# Minibinder design review: 6-pyruvoyl tetrahydrobiopterin synthase

The target is 6-pyruvoyl tetrahydrobiopterin synthase from Pyrodictiaceae.

Target sequence: MMPFGVCVSVWISAALRVESLGGSAAALHGHDYRVRVCVEGPLGADNTVIDHYVLERFLGECVRSLDHVYLNEVLGVKDATAELLVREVYKCLDSKLSKLASTSHDLQLVFVEACTATGYCSYYRNDVRFYAGE

Starting binder sequence: LSESQKKEVKRLVKDAAKEWGPSGPSSQQTIKNVVKSAIKKGVDEFLKMKKEGSSFKKLLHIAKENPKDVKEFLN

Predicted starting complex, target first:
Amino acid sequence: MMPFGVCVSVWISAALRVESLGGSAAALHGHDYRVRVCVEGPLGADNTVIDHYVLERFLGECVRSLDHVYLNEVLGVKDATAELLVREVYKCLDSKLSKLASTSHDLQLVFVEACTATGYCSYYRNDVRFYAGE
Amino acid sequence: LSESQKKEVKRLVKDAAKEWGPSGPSSQQTIKNVVKSAIKKGVDEFLKMKKEGSSFKKLLHIAKENPKDVKEFLN
Repeated sequence: MMPFGVCVSVWISAALRVESLGGSAAALHGHDYRVRVCVEGPLGADNTVIDHYVLERFLGECVRSLDHVYLNEVLGVKDATAELLVREVYKCLDSKLSKLASTSHDLQLVFVEACTATGYCSYYRNDVRFYAGE
Repeated sequence: LSESQKKEVKRLVKDAAKEWGPSGPSSQQTIKNVVKSAIKKGVDEFLKMKKEGSSFKKLLHIAKENPKDVKEFLN
């Protein structure tokens, strides 16, 4: 089985602060983030890993509550970071893809990444995760 | 809100978005939503988060004095 990959992305805007770092990071500030997800798996009968429109829809659903928000409030944390943002999106996508995999295909969620418009990127991956229906 | 205050609130939303970084309609919407959250949770806590003189802090001062009117105007 030769894994192939599909990635999709979406832009969001959010405000945050990292109080524990002090300085400019402790002040309320904002970023536009490009949030990107990549999944891997074998090709299905249609020569795709996953319909990229389905993956794009899942990503859109997972970021909806995180767009145009104050992340510290939404995540319930003192220090909100891009790392926590991508972990939250990862958890949402993991749930959606697990349900999909149990009905059709072997899939592996590889990572979720968020990059600022200036190119600073954070990502989350969990190397020990396997979906049902492998 | 007076007509003068409405103009100032609009200007301050734009200026706060610019001070924040890359700006556009999305960034202005985030500013509006953060101000509405501050009205709900307590403006004074958010005032600590920025230095005096910033456009965001000026916007919060207007919101503190006129919470209902600012919330309605930003909707």

Every structure and outcome here is a computed prediction, and no binding has been measured.

## Around target Leu28 and Glu73

With Lys50Ala, the binder's predicted hold on the target tightens. In the starting design, Lys50 reaches from a binder loop to lie against target Leu28 and hydrogen-bond to its backbone. Alanine makes no lasting contact, and target Leu28 now packs against binder Phe46 instead of Met49. The lysine's hydrogen bond appears dispensable, though the contacts do not show why removing it helps. This design becomes the current lead.

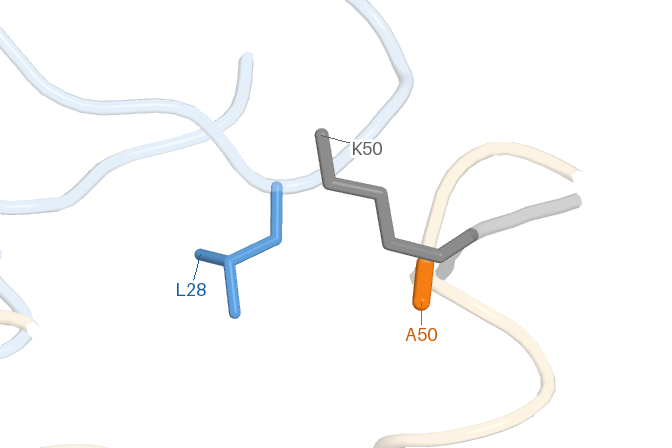
Lys50Ala beside target Leu28, with the old side chain in gray, the new one in orange and the target in blue. In every panel, a dashed line is a polar contact in that particular model; the description keeps to bonds found in a majority of the models.

The computed verdict on Lys41Arg + Met49Tyr is detrimental. In the binder's second helix, Arg41 still touches target Glu73 but lacks the lysine's salt bridge. In the third helix, Tyr49 keeps the contact with target Arg17 and the backbone hydrogen bond with Leu28, but loses Tyr70. Binder Ser26 also gives up its backbone hydrogen bond to target His68, and binder Phe46 leaves Leu28. A flexible methionine may fit here better than a rigid ring, but either change could be responsible. Neither is kept.

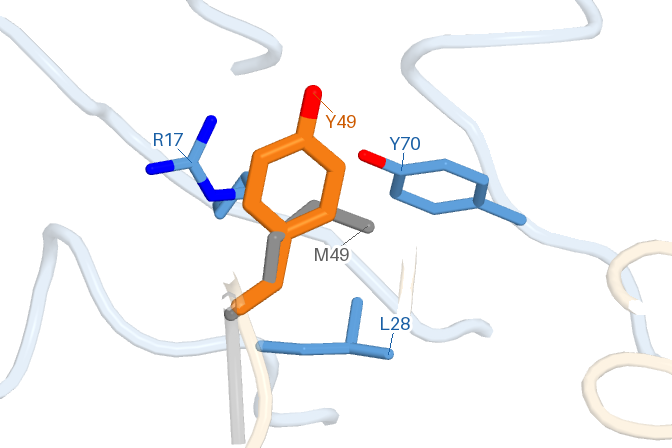
Met49Tyr with target Arg17, Leu28 and Tyr70.

## The target strands beside His68

With Ser27Met + Thr30Leu, the binder is predicted to hold the target far more firmly. Both positions lie in the second helix. Ser27 hydrogen-bonds to target Asp32, whereas methionine rests against target Gly30 and His31. Leu30 gives up threonine's hydrogen bonds to target Ser13 and His68 and packs across Ser13, Ala14, Ala15 and His68. Meanwhile, binder Ser26 gains hydrogen bonds to those same two polar residues.

A plausible reading is that larger nonpolar side chains cover the small residues of the target strands while Ser26 satisfies the polar groups nearby. The credit belongs to the pair, and both changes enter the current lead.

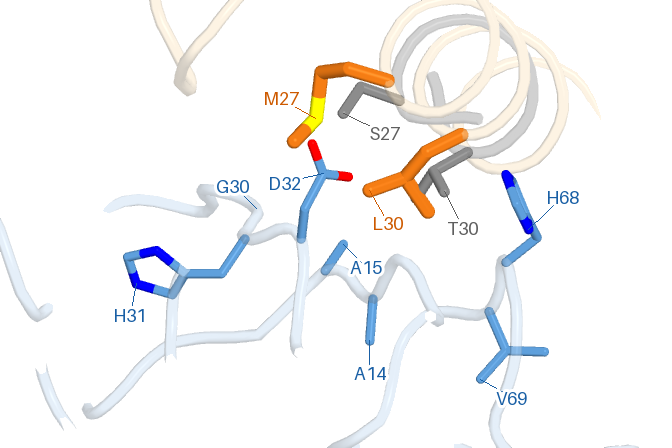
Ser27Met + Thr30Leu with target Ala14, Ala15, Gly30, His31, Asp32 and His68.

## The target loops bearing Leu28, His68 and Tyr70

In the modelled complex, Pro22Ser + Phe56Met enhances affinity. Binder loop position 22 only grazes target Asp32, whether it is proline or serine. In the fourth helix, Phe56 leans on target Leu28, while methionine hardly reaches it, and binder Phe46 also loses its contact with Leu28. These contacts do not account for the gain, and the two changes cannot be separated. Both are carried forward.

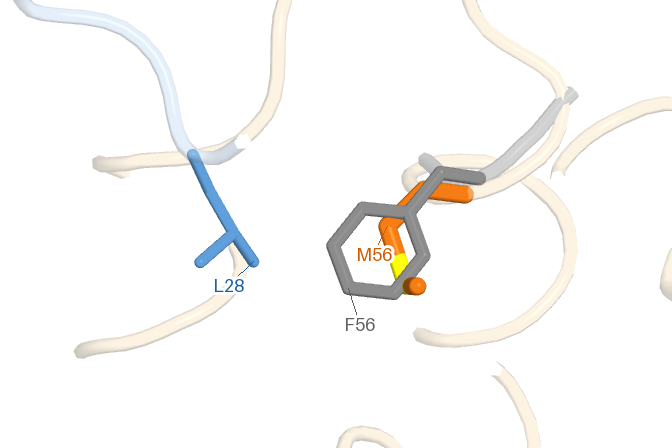
Phe56Met beside target Leu28.

With Val34Tyr, the predicted complex seems much more loosely bound. Val34, in the second helix, sits at the edge of contact with target Ala15 and Leu28. Tyrosine presses against target Leu28 and Tyr70, while binder Phe46 loses its own contact with Tyr70. The large ring may crowd a space that suits a small side chain, so its added contacts need not mean a better fit. The current lead keeps Val34.

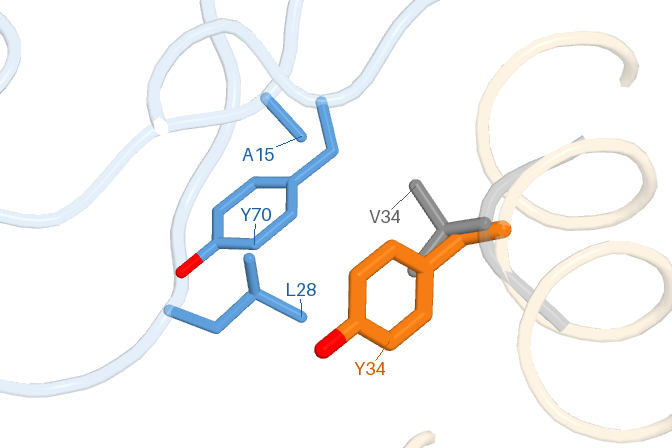
Val34Tyr with target Ala15, Leu28 and Tyr70.

Relative to the current lead, Gln29Lys is expected to be neutral for binding. At this second-helix position, both side chains lie against target His68. Each has a run of methylene groups, which may matter more here than whether the tip is an amide or a charged amine. Gln29 stays.

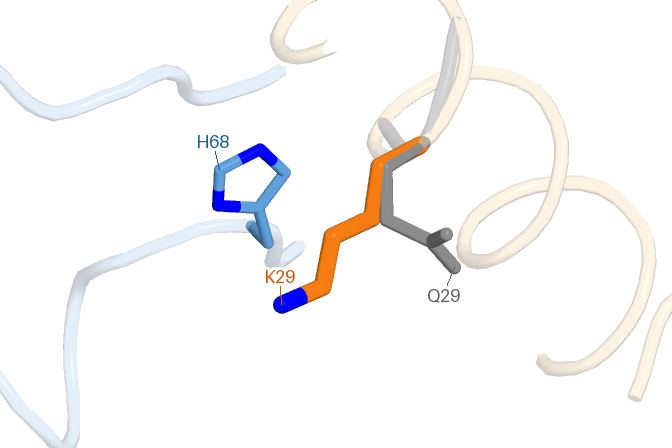
Gln29Lys beside target His68.

## The strand surface and neighbouring Tyr70

With Leu30Met, the binder's modelled grip on the target loosens. Methionine retains leucine's contacts with target Ser13, Ala14, Ala15 and His68 and extends to Val69, while binder Met27 picks up target Asp32. No lost contact explains the result. Leucine's shape may match this surface better, or the more flexible methionine may cost more to hold in place. Leu30 is retained.

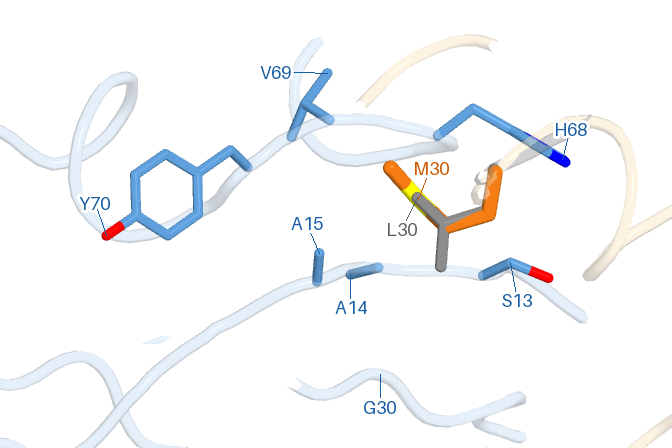
Leu30Met with target Ser13, Ala14, Ala15, His68 and Val69.

For Phe46Lys, the predicted effect on binding is inconsequential. Phe46 in the third helix rests on target Tyr70, and lysine does the same. The hydrocarbon part of a lysine can lie along an aromatic ring, which suggests that this contact does not require a second ring. The current lead keeps Phe46.

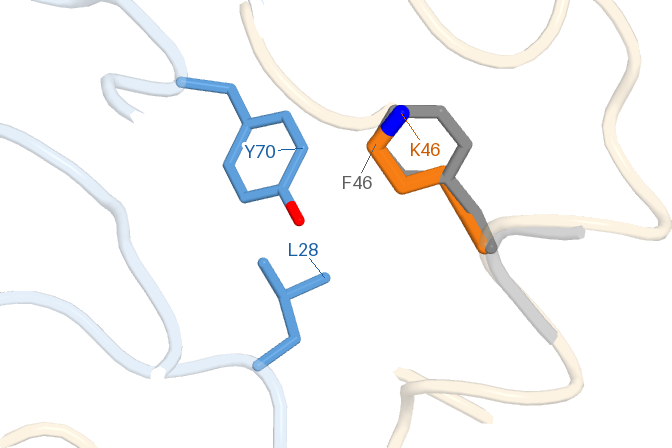
Phe46Lys with target Leu28 and Tyr70.

With Trp20Met, the binder is expected to hold the target less firmly. From the first helix, Trp20 spans target Ala15, Leu28, His29 and Gly30, and methionine keeps only His29. Glycine and alanine leave a strand relatively exposed, and the broad, flat indole probably covers such a surface in a way that a narrow chain cannot. The change is dropped.

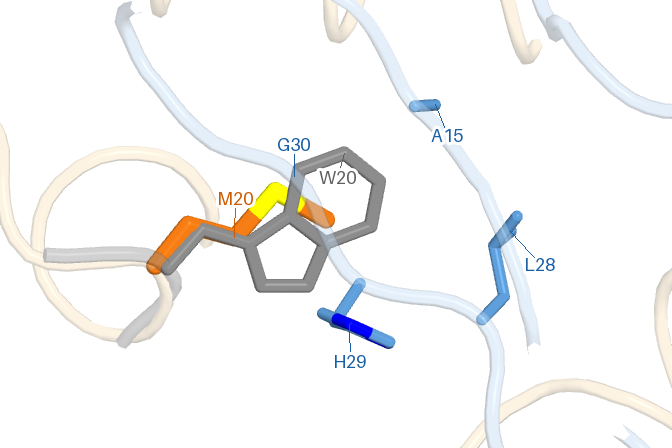
Trp20Met with target Ala15, Leu28, His29 and Gly30.

## From target His68 to Glu73

Leu30Ile + Ser37Val is computed to reduce affinity sharply. Ile30 touches the same target residues as leucine. Farther along the second helix, Ser37 only brushes target Glu73, and valine does little more with Tyr70 and Glu73.

The larger differences lie elsewhere. Binder Ser26 loses its backbone hydrogen bond to target His68, binder Met27 leaves target His31, and binder Met49 trades packing against target Tyr70 for Leu28. The pair may disturb how the helix seats, but neither change can be singled out. The current lead stands.

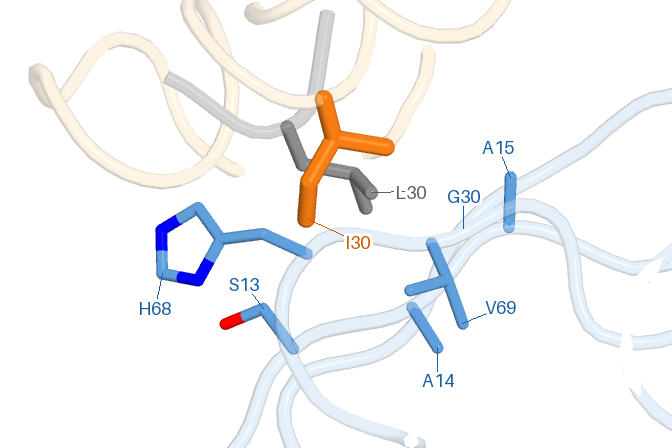
Leu30Ile with target Ser13, Ala14, Ala15 and His68.

With Asn33Gln + Lys41Arg, the modelled complex seems about as tightly bound as the current lead. Asn33 in the second helix hydrogen-bonds to the backbone of target His68, whereas the longer glutamine makes only glancing contact. Arg41 this time preserves both the packing and the salt bridge with target Glu73. Either positive side chain can apparently pair with that acid, and the Asn33 hydrogen bond seems expendable, at least in this combination. Neither change is adopted.

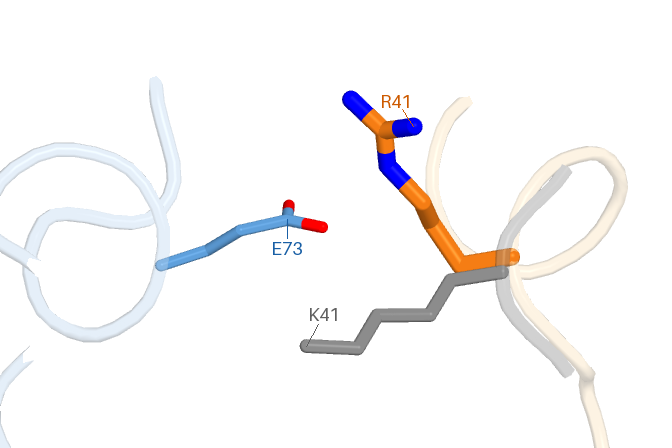
Lys41Arg beside target Glu73.

## The binder's loops at the rim

Ser22Met + Lys51Ile is predicted to be detrimental to binding compared with the current lead. Both loop positions start with marginal contacts, Ser22 to target Asp32 and Lys51 to target Ala27. Met22 settles against target Asp32 and Ala117, and Ile51 against Ala27, so the loss comes despite closer packing. Placing a nonpolar group against a carboxylate could be costly, as could removing the lysine's charge, but the contacts do not settle the cause. Ser22 and Lys51 remain.

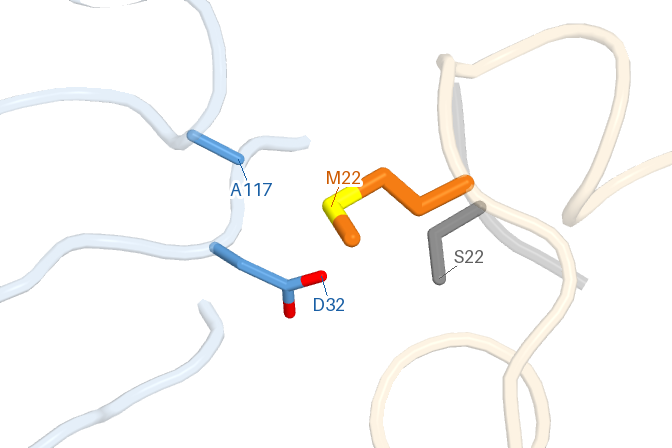
Ser22Met with target Asp32 and Ala117.

## The contact face of the binder's first and second helices

With Asn33Leu, the predicted hold on the target loosens greatly. Leucine touches target His68 but cannot hydrogen-bond to its backbone through the side chain. The binder shifts on the target, and its Ser26 loses a hydrogen bond to His68. Since the glutamine design also lacks the Asn33 bond and fares about as well as the lead, the likelier problem is a branched, nonpolar group in a spot suited to an amide. Asn33 stays.

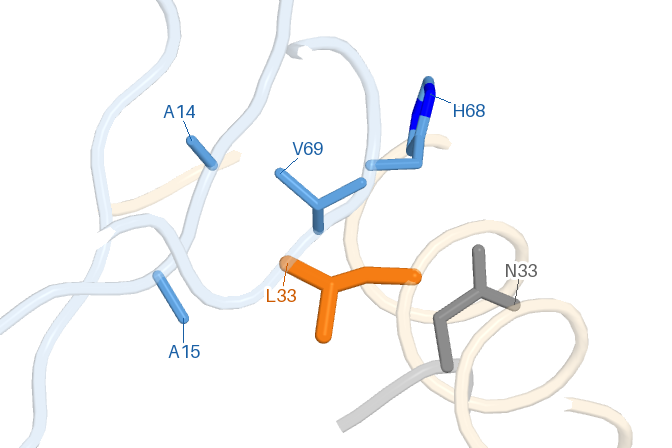
Asn33Leu with target Ala14, Ala15, His68 and Val69.

The computed verdict on Trp20His is strongly detrimental. Histidine keeps contact with target His29 and Gly30 and adds a hydrogen bond to the Gly30 backbone, but no longer reaches Ala15 or Leu28. As with methionine, the smaller side chain covers less of the target, and the new polar bond apparently cannot make up for it. The current lead keeps Trp20.

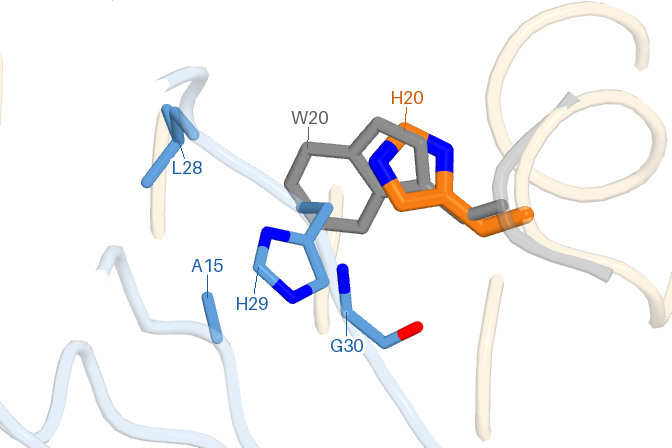
Trp20His with target Ala15, Leu28, His29 and Gly30.

With Trp20Tyr + Ser26Gln, the modelled binder holds the target far less firmly. It moves to a different position, where neither new side chain keeps a consistent contact. Gone are both the tryptophan's cover of the target strands and the hydrogen bonds from binder Ser26 to target Ser13 and His68. The other replacements of Trp20 make that change a likely contributor, but the cost of Ser26Gln alone is unknown. Both are dropped.

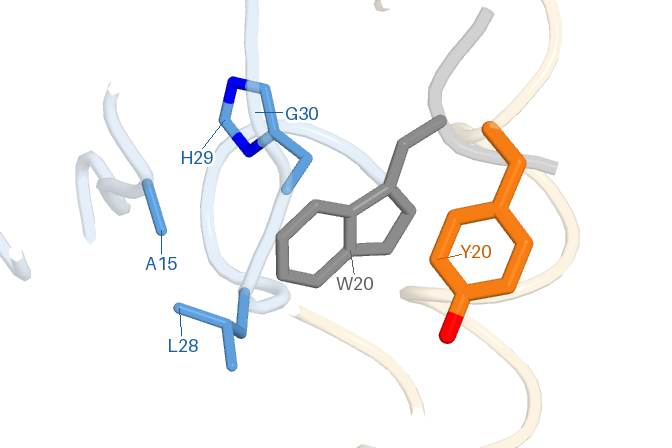
Trp20Tyr with target Ala15, Leu28, His29 and Gly30.

Leu30Ile + Lys41Tyr greatly reduces predicted affinity. In the current lead, Leu30 covers target Ser13, Ala14, Ala15 and His68, and Lys41 pairs with target Glu73. The variant cannot be placed reliably on the target, so its contacts are unknown and any explanation is tentative. Tyrosine lacks the charge for the salt bridge, and this is the second poor result involving Ile30, but neither change is isolated. The current lead is unchanged.

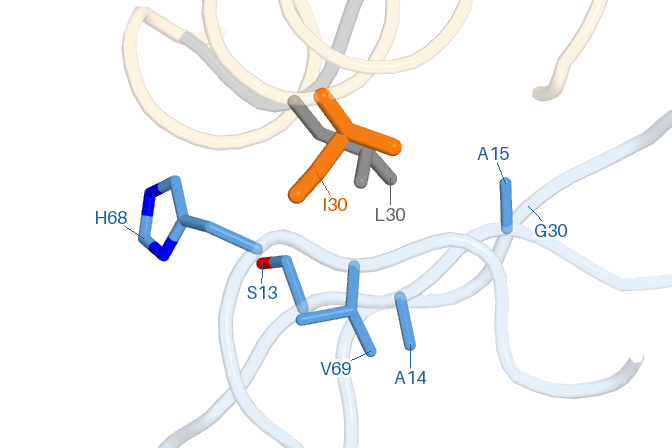
Leu30Ile with target Ser13, Ala14, Ala15, Gly30, His68 and Val69.

With Leu30Val + Ser37Asn, the predicted complex seems about as tightly bound as before. Val30 meets the same target residues as leucine, and Asn37 forms a hydrogen bond to target Glu73, which serine scarcely touches. Binder Ser26 loses its backbone hydrogen bond to target His68, so that loss does not always bring a weaker prediction.

The new bond may offset a cost of the smaller valine, or both changes may be harmless. Valine, like isoleucine, branches at the beta carbon, so branching at position 30 is not enough to explain the Ile30 designs. Neither change is carried forward.

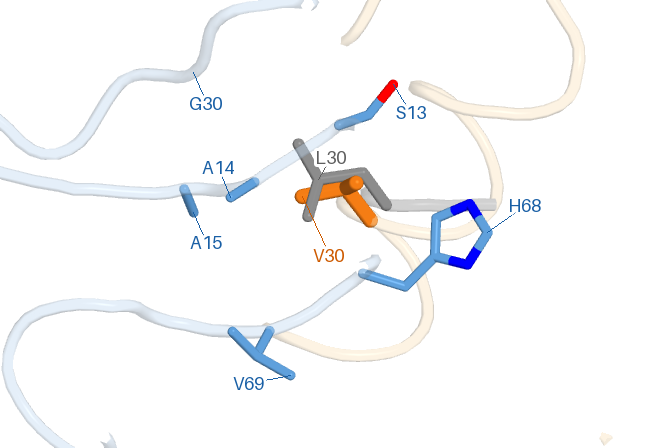
Leu30Val with target Ser13, Ala14, Ala15 and His68.

## The interface as a whole

The best design of the series carries Pro22Ser + Ser27Met + Thr30Leu + Lys50Ala + Phe56Met. It is predicted to bind far better than the starting design, and its interface is modelled with confidence.

Final binder sequence: LSESQKKEVKRLVKDAAKEWGSSGPSMQQLIKNVVKSAIKKGVDEFLKMAKEGSSMKKLLHIAKENPKDVKEFLN

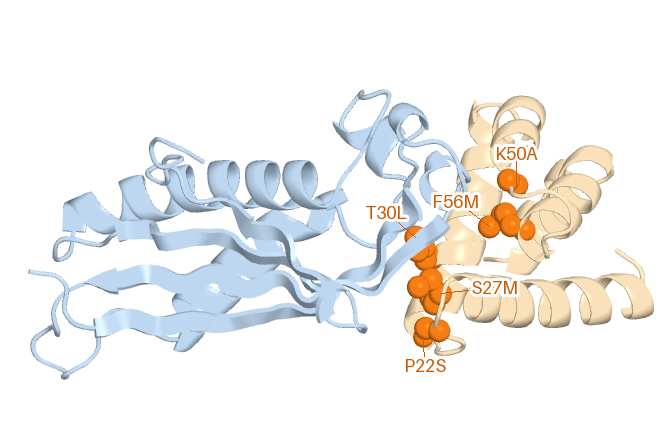
The whole final complex, with the target in pale blue, the binder in pale orange and the side chains that differ from the start as orange spheres.

The predictions favor nonpolar cover of the target strands at Ser13 to Ala15 and His29 to His31. Binder Trp20 has the clearest support, since every design that replaces it fares worse. Met27 and Leu30 together bring the largest predicted gain. At position 30, leucine is preferred to methionine, valine is tolerated alongside Asn37, and isoleucine warrants caution, although it appears only in paired changes.

Around that patch, the predictions favor polar partners: binder Ser26 for target Ser13 and His68, an amide at binder position 33 near the His68 backbone, and a positive side chain at 41 that forms a salt bridge with target Glu73. Binder Met49 lies against target Arg17 and Tyr70 and bonds backbone to backbone with Leu28. The support for positions 26, 41 and 49 comes only from contacts and paired changes.

Binder positions 29 and 46 each accept lysine, and alanine is favored over lysine at 50. The predictions argue against a smaller side chain at 20, leucine at 33, a bulky ring at 34, and making loop positions 22 and 51 hydrophobic together. On this target, they favor side chains that fit the existing contact surface over those that simply touch more of it.